# Shaping a minibinder for a DUF6378 domain-containing protein

The target is a DUF6378 domain-containing protein.

Target sequence: MTRKELLETALKATTERGQEYGKPEDNFATIARLWRVYLDTPINAHDVAMMMILFKVARAKANPGHIDNLVDIAGYAACAAELGAGNE

Starting minibinder: MSSFRYSKAERAEALKATVRTIYDIVGPTSYGTEEDLLEMVDEAMERDTDDAFFLMMELLDDAF

Predicted starting complex, target first:
């Protein structure tokens, strides 16, 4: 898989999920409000996206040939970019 | 970082609300029914480990 193919796959995946479930960015804001209670820490939606990237990095380390993990990392990074640093 | 604002019960309810929120958005997941996940959260929280939180990360990743 080329760099272009990977990025296009991630874009398609984020677009399709946004059409079906609403924008992931909005859902991550909801998750952040709930996880602030569990973690007792003022995390935001951007932090949730970062945590999911770290989770996928661990999975990619365990299964480096599994391209889906890398596509997912790119997808979460795109969500984080939409949220912006310090936005919310 | 703030100190001890939330009880163990309040923290457990936040994780269970996460389960309900995800299931309301996407419906069934590969992890079973909503009730199965809520029970798994209760059991993990009783063991006083981070297993319930890691389960929520797996659930979120599977759903989105």

All structures and binding effects described here are computed predictions, not experimental measurements.

## The N-terminal segment and the end of helix 3

The first design is p.Phe4Lys/p.Leu15Gln/p.Ala63Glu. Binder Leu15 rests against target Tyr38, while Phe4 grazes target Asp40 and Ala63 grazes target Arg17 and Tyr21. Computed binding goes down sharply. The model finds no reliable placement for this binder, so there are no new contacts to explain the loss.

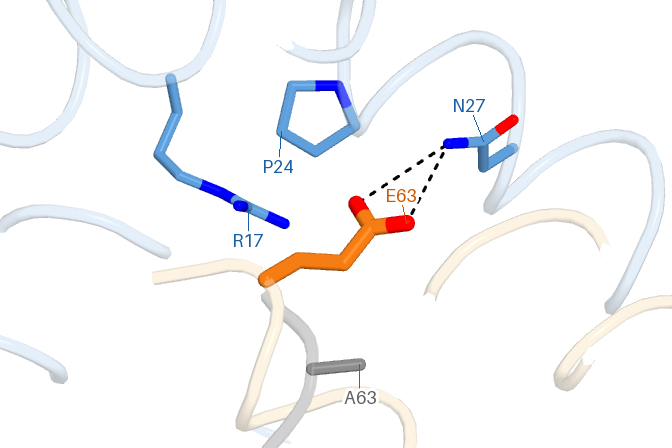
p.Ala63Glu beside target Arg17, Pro24 and Asn27, with the old side chain gray, the new one orange and target residues blue. Here and below, any dashes link polar atoms that lie close in one sampled model; only those that persist from model to model count as bonds in the text.

Next comes p.Phe4Arg/p.Arg11Leu/p.Asp61Tyr. Besides Phe4's light contact, this replaces Arg11, which lies against target Tyr38 and hydrogen-bonds to its backbone, and Asp61, which forms salt bridges with target Lys56 and Arg59 and a hydrogen bond with Tyr76. The design comes out far behind in the prediction, again without a trustworthy pose. Leucine's side chain cannot donate a hydrogen bond and tyrosine lacks aspartate's charge, so either change could be responsible.

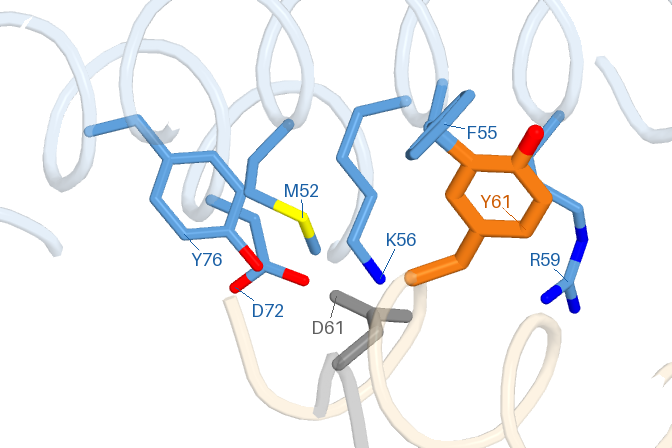
p.Asp61Tyr among target Met52, Phe55, Lys56, Arg59, Asp72 and Tyr76.

In p.Arg5Gly/p.Leu60Tyr/p.Phe64Tyr, the outgoing Arg5 pairs with target Asp40, Leu60 nestles among target Phe28, Ile31, Trp35 and Met52, and Phe64 meets target Arg17, Tyr21 and Asn27. The set is predicted to impair binding. Gly5 offers Asp40 only a backbone hydrogen bond, Tyr60 trades Trp35 for Asn27, and Tyr64 shifts toward target Pro24 and Tyr76. A large, polar-tipped ring may fit poorly in the greasy pocket around position 60.

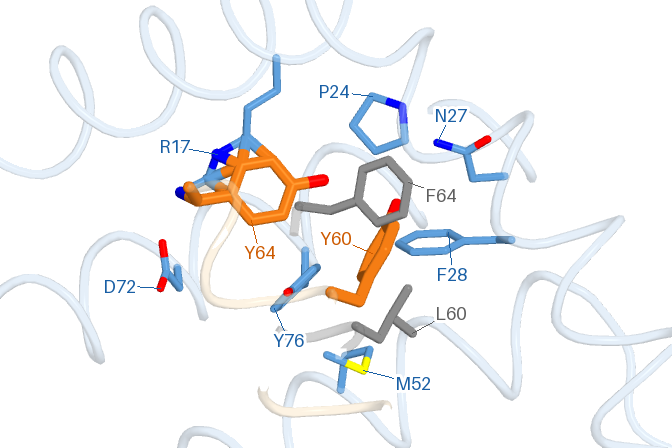
p.Leu60Tyr/p.Phe64Tyr with target Arg17, Pro24, Asn27, Phe28, Met52, Asp72 and Tyr76.

The design p.Ala17Gln/p.Ile25Thr/p.Leu60Val alters that same pocket residue, along with Ala17, against target Leu34, and Ile25, against target Tyr21 and Asn27. Computed binding goes up, and this becomes the working design. Gln17 keeps Leu34, Thr25 keeps Tyr21, and Val60 keeps Ile31, Trp35 and Met52. Binder Thr18 gains a hydrogen bond to target Trp35, Met56 reaches the same ring, and Phe64 reaches target Ile31. The shorter valine may let helix 3 settle closer, though its contribution is not isolated.

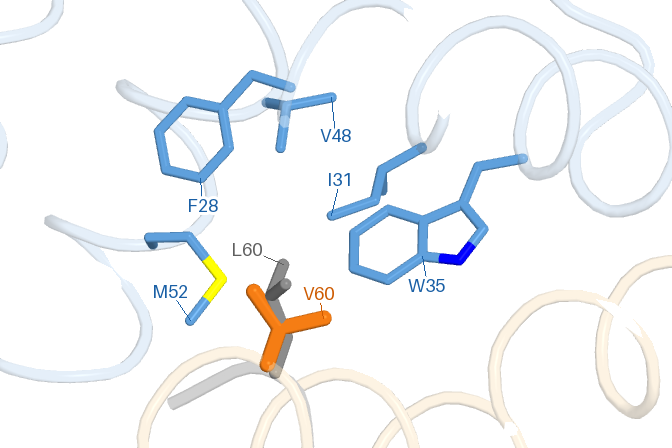
p.Leu60Val with target Phe28, Ile31, Trp35, Val48 and Met52.

## Around target Val37 and Asp40

With p.Tyr6Arg/p.Gln17Lys/p.Glu58Arg, positive charges replace residues touching target Val37, Leu34 and Phe55, respectively. This binder is less likely to bind, by the model. Those contacts all persist, and Arg6 even adds a salt bridge to target Asp40, so the contacts do not explain the decline.

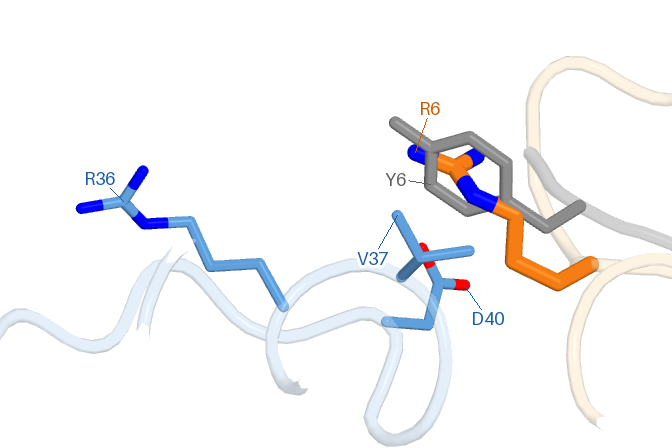
p.Tyr6Arg near target Arg36, Val37 and Asp40.

The design p.Phe4His/p.Leu15Ala/p.Ala63Ile revisits Leu15, on target Tyr38, and the glancing contacts of Phe4 with target Asp40 and Ala63 with target Tyr21. Computed binding is essentially unchanged, and the working design stays. Ala15 still reaches Tyr38, while His4 and Ile63 remain peripheral. Position 15 apparently does not need leucine's full bulk, at least in this combination.

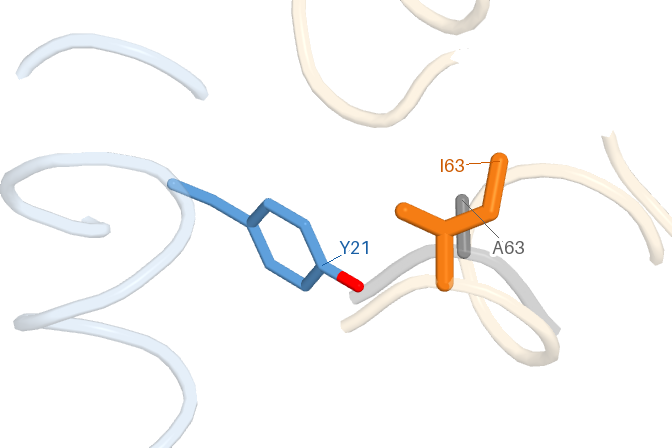
p.Ala63Ile beside target Tyr21.

In p.Tyr6Trp/p.Arg11Tyr/p.Val26Trp, large rings replace Tyr6 on target Val37, Arg11 on target Tyr38 and its backbone, and Val26 on target Tyr21. The changes are expected to hurt badly, and no dependable complex emerges. Crowding or loss of Arg11's hydrogen bond are plausible causes, but cannot be told apart.

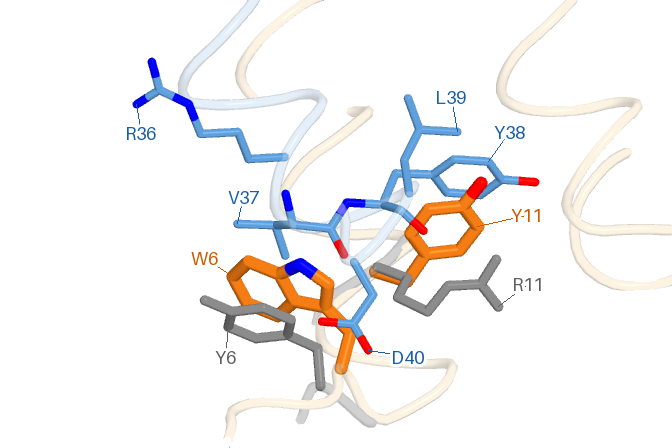
p.Tyr6Trp/p.Arg11Tyr laid onto the earlier design's pose, with target Arg36, Val37, Tyr38, Leu39 and Asp40.

Then comes p.Tyr6Phe/p.Ala14Leu/p.Met57Leu. Tyr6 and Ala14 both contact target Val37, and Met57 lies across target Trp35, Met51, Met52 and Phe55. Computed binding falls steeply, leaving the pose uncertain. Leucine may be too big where alanine sat, or too branched to follow methionine's path.

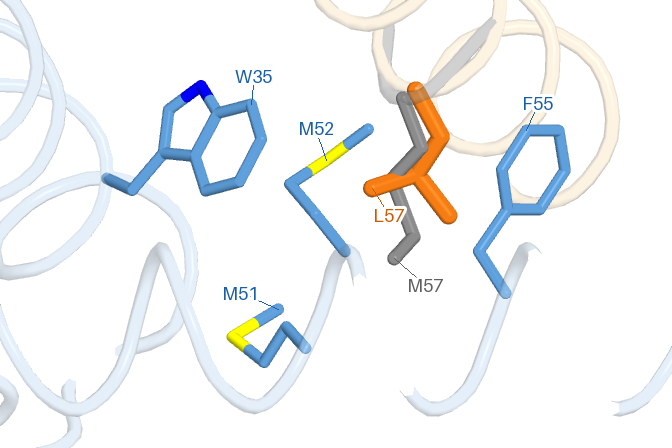
p.Met57Leu among target Trp35, Met51, Met52 and Phe55.

## Helix 3 and the margins of the interface

The design p.Phe4Ser/p.Thr49Pro/p.Phe54Ile changes residues that only brush target Asp40, Tyr38 and Phe55, respectively. It comes out ahead in the prediction and is carried forward. Ser4 stays marginal and Ile54 has no lasting target contact. The backbone at Pro49 hydrogen-bonds to Tyr38, while binder Asp50 loses its bond to that residue. Proline often suits the start of a helix and may steady helix 3, although shedding exposed phenylalanines could also matter.

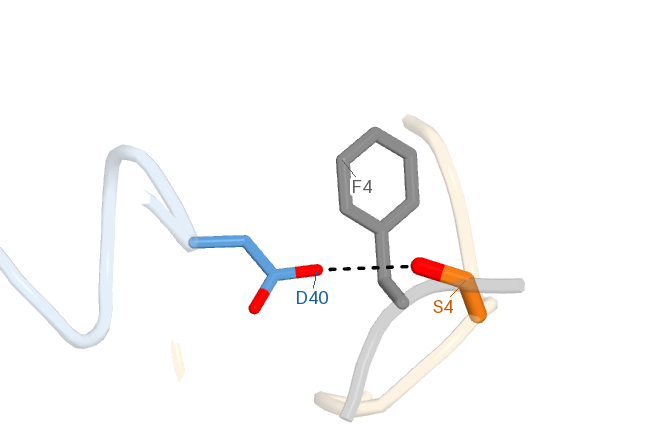
p.Phe4Ser near target Asp40.

The single change p.Asp24Ala removes a binder carboxylate that has no persistent partner on the target. Predicted binding holds level, and the change is not kept. Ala24 finds no partner either, as expected for a position outside the interface.

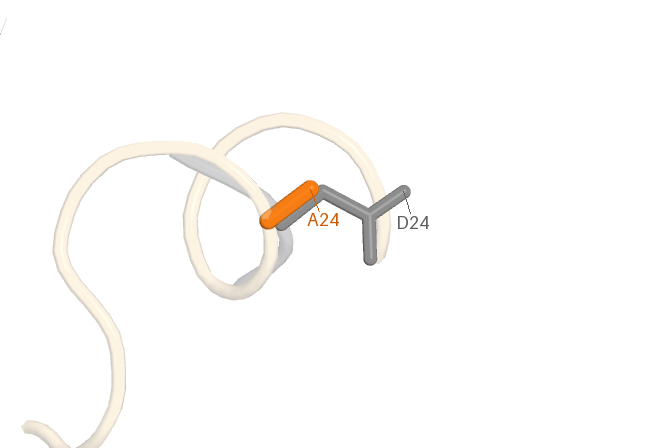
p.Asp24Ala, with no target residue close enough to be drawn.

In p.Tyr6Val/p.Ala63Pro/p.Phe64Trp, the original Tyr6 covers target Val37 and Asp40, Ala63 skims target Tyr21, and Phe64 touches target Asn27 and Ile31 while its backbone bonds to Arg17. The result is much less likely to bind, by the model. Val6 loses Asp40, and Trp64 leaves Asn27 and Ile31 for a broad patch including target Thr14, Pro24, Tyr76 and Cys79. That extra surface does not rescue the design, perhaps because Pro63 distorts the end of the helix.

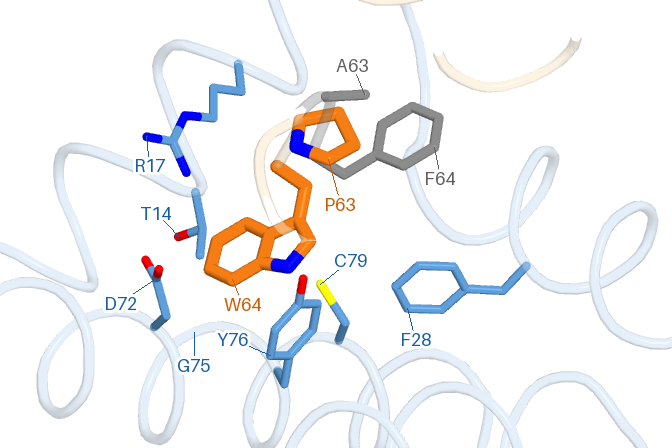
p.Phe64Trp/p.Ala63Pro with target Thr14, Arg17, Phe28, Asp72, Gly75, Tyr76 and Cys79.

Next, p.Met56Thr shortens a binder side chain that leans on target Trp35. This is predicted to improve binding and joins the working design. Thr56 keeps the contact and adds a hydrogen bond to Trp35, as binder Thr18 gives up its own. Binder Pro49 and Asp50 engage target Tyr38 more fully, while Met45 lets go of it. Threonine probably suits this spot because it offers a hydroxyl for the indole NH and a methyl for the ring.

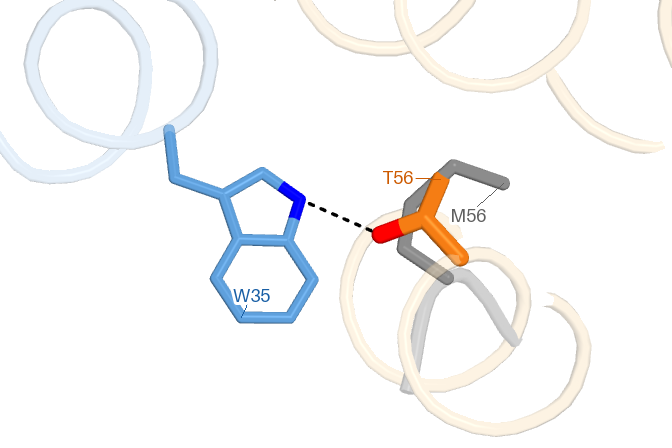
p.Met56Thr beside target Trp35.

One helical turn earlier, p.Phe53Lys replaces a ring seated among target Trp35, Tyr38, Leu39 and Met51. Computed binding goes down a long way. Lys53 retains only Tyr38, and the contacts of binder Pro49 and Asp50 with that tyrosine weaken. A flexible, charged chain presumably cannot fill this hydrophobic hollow, which marks Phe53 as an anchor.

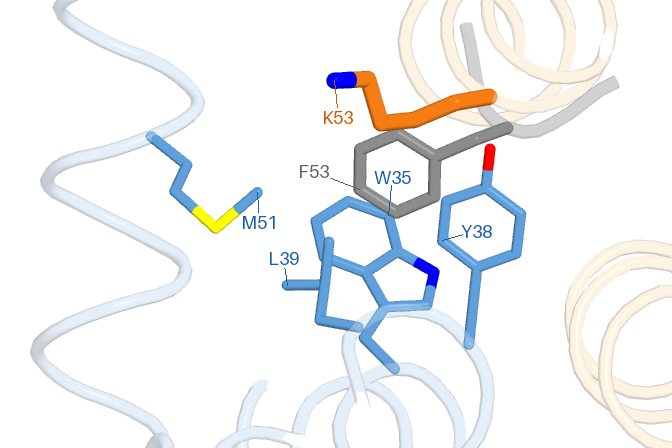
p.Phe53Lys among target Trp35, Tyr38, Leu39 and Met51.

## Along the target helix from Leu34 to Tyr38

The design p.Tyr6Phe/p.Ala14Lys/p.Gln17Leu alters Tyr6, on target Val37 and Asp40, Ala14, also on Val37, and Gln17, on target Leu34. It falls far behind in the prediction. Only the Asp40 contact disappears, which hardly accounts for so large a drop. Lysine may be awkward in the space that alanine occupied.

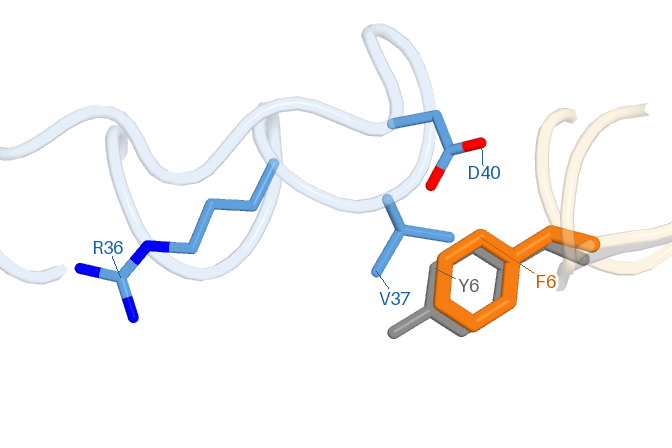
p.Tyr6Phe near target Arg36, Val37 and Asp40.

With p.Arg11Lys/p.Ile54Val/p.Glu58Pro, the residues replaced are Arg11, bonded to the backbone of target Tyr38, and Ile54 and Glu58, which respectively graze and rest on target Phe55. The combination is expected to hurt. Lys11 touches Tyr38 without the hydrogen bond, Val54 drifts out of contact, and binder Thr56 loses its packing against target Trp35. Pro58 still meets Phe55, but a mid-helix proline could disturb helix 3.

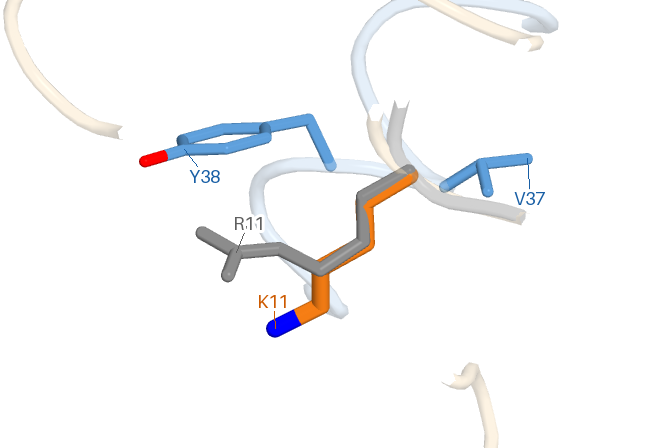
p.Arg11Lys beside target Val37 and Tyr38.

The design p.Arg11Gln/p.Phe53Tyr/p.Glu58Gln again changes the partners of target Tyr38 and Phe55, and adds a hydroxyl to the ring in the hollow by target Trp35. Computed binding goes down. Gln11 preserves the backbone hydrogen bond and Gln58 keeps Phe55, but Tyr53 loses target Met51. The hydroxyl may be unwelcome in that nonpolar site, though the other changes could contribute.

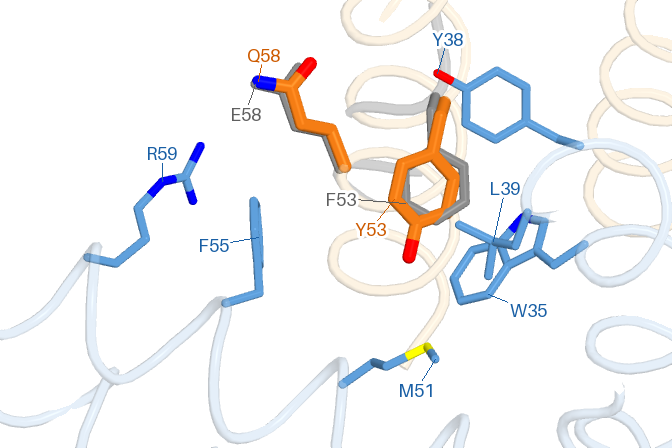
p.Phe53Tyr/p.Glu58Gln with target Trp35, Tyr38, Leu39, Met51, Phe55 and Arg59.

On its own, p.Tyr6Phe removes the hydroxyl from the ring lying over target Val37 and Asp40. It makes no appreciable difference to predicted binding and is not adopted. Phe6 keeps the same contacts, so the hydroxyl seems dispensable. The earlier losses involving this change therefore probably came from its companions, which in each case included a larger residue at binder position 14.

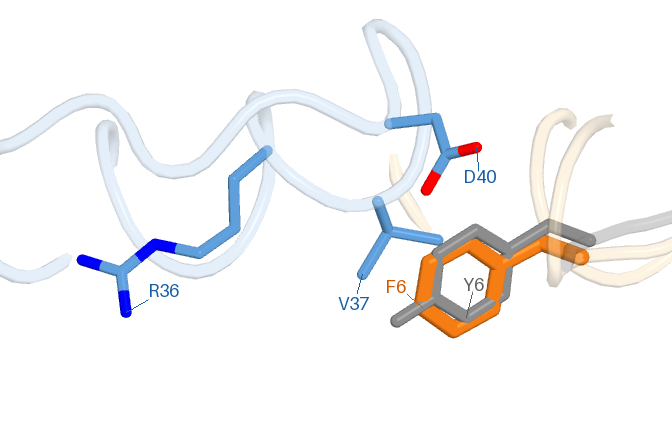
p.Tyr6Phe alongside target Arg36, Val37 and Asp40.

In p.Thr18Glu/p.Thr25Leu/p.Asp50Tyr, the outgoing Thr18 lightly touches target Leu34 and Trp35, Thr25 skims target Tyr21 and Asn27, and Asp50 hydrogen-bonds to target Tyr38. The set is predicted to impair binding severely. Glu18 now bonds to Trp35 while binder Thr56 loses its hold there, Leu25 stays peripheral, and Tyr50 merely brushes Tyr38. Glutamate may displace a better partner for Trp35 just as the bonds to Tyr38 are lost.

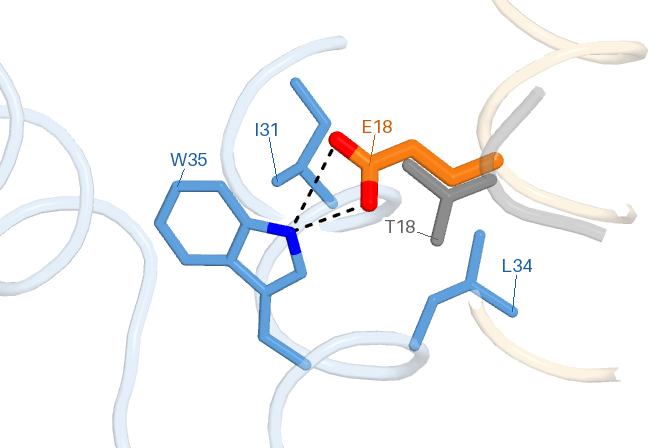
p.Thr18Glu with target Ile31, Leu34 and Trp35.

## The whole interface

The best design overall carries p.Phe4Ser/p.Ala17Gln/p.Ile25Thr/p.Thr49Pro/p.Phe54Ile/p.Met56Thr/p.Leu60Val. It comes out far ahead of the start in the prediction, with a confidently modelled interface.

Final sequence: MSSSRYSKAERAEALKQTVRTIYDTVGPTSYGTEEDLLEMVDEAMERDPDDAFILTMELVDDAF

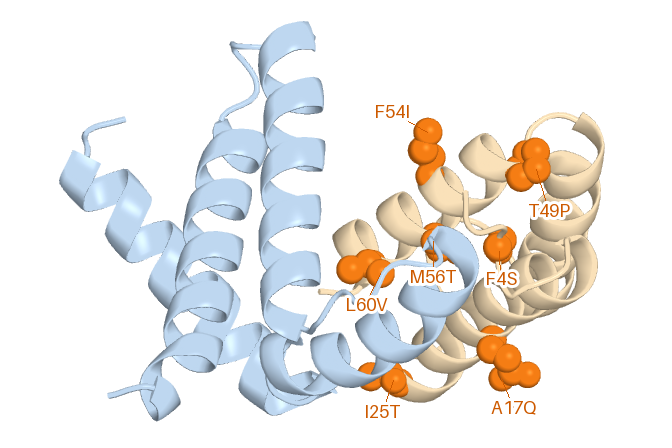
The final complex, with the target pale blue, the binder pale orange and side chains that differ from the start as orange spheres.

The predictions favor a binder whose helix 3 covers the hydrophobic surface formed by target Ile31, Trp35, Tyr38, Leu39, Met51, Met52 and Phe55. The clearest evidence, from single changes, supports phenylalanine over lysine at binder position 53 and a small hydrogen-bonding threonine at 56. Grouped changes also favor flexible Met57, compact Val60 and Phe64 at the tip.

Around that core, the favored binder holds target Tyr38 with Arg11, Pro49 and Asp50, and presents the acidic Asp61 to target Lys56 and Tyr76. Near target Val37, it keeps a small residue at position 14 and a tyrosine or phenylalanine at 6. Binder positions 15 and 24 appear to tolerate alanine.

The predictions argue against charge in the hollow at 53 and, less directly, against bulk at 14 or 60, proline within or late in helix 3, and a competitor for target Trp35 at 18. An added salt bridge or a wider contact patch does not by itself ensure better computed binding.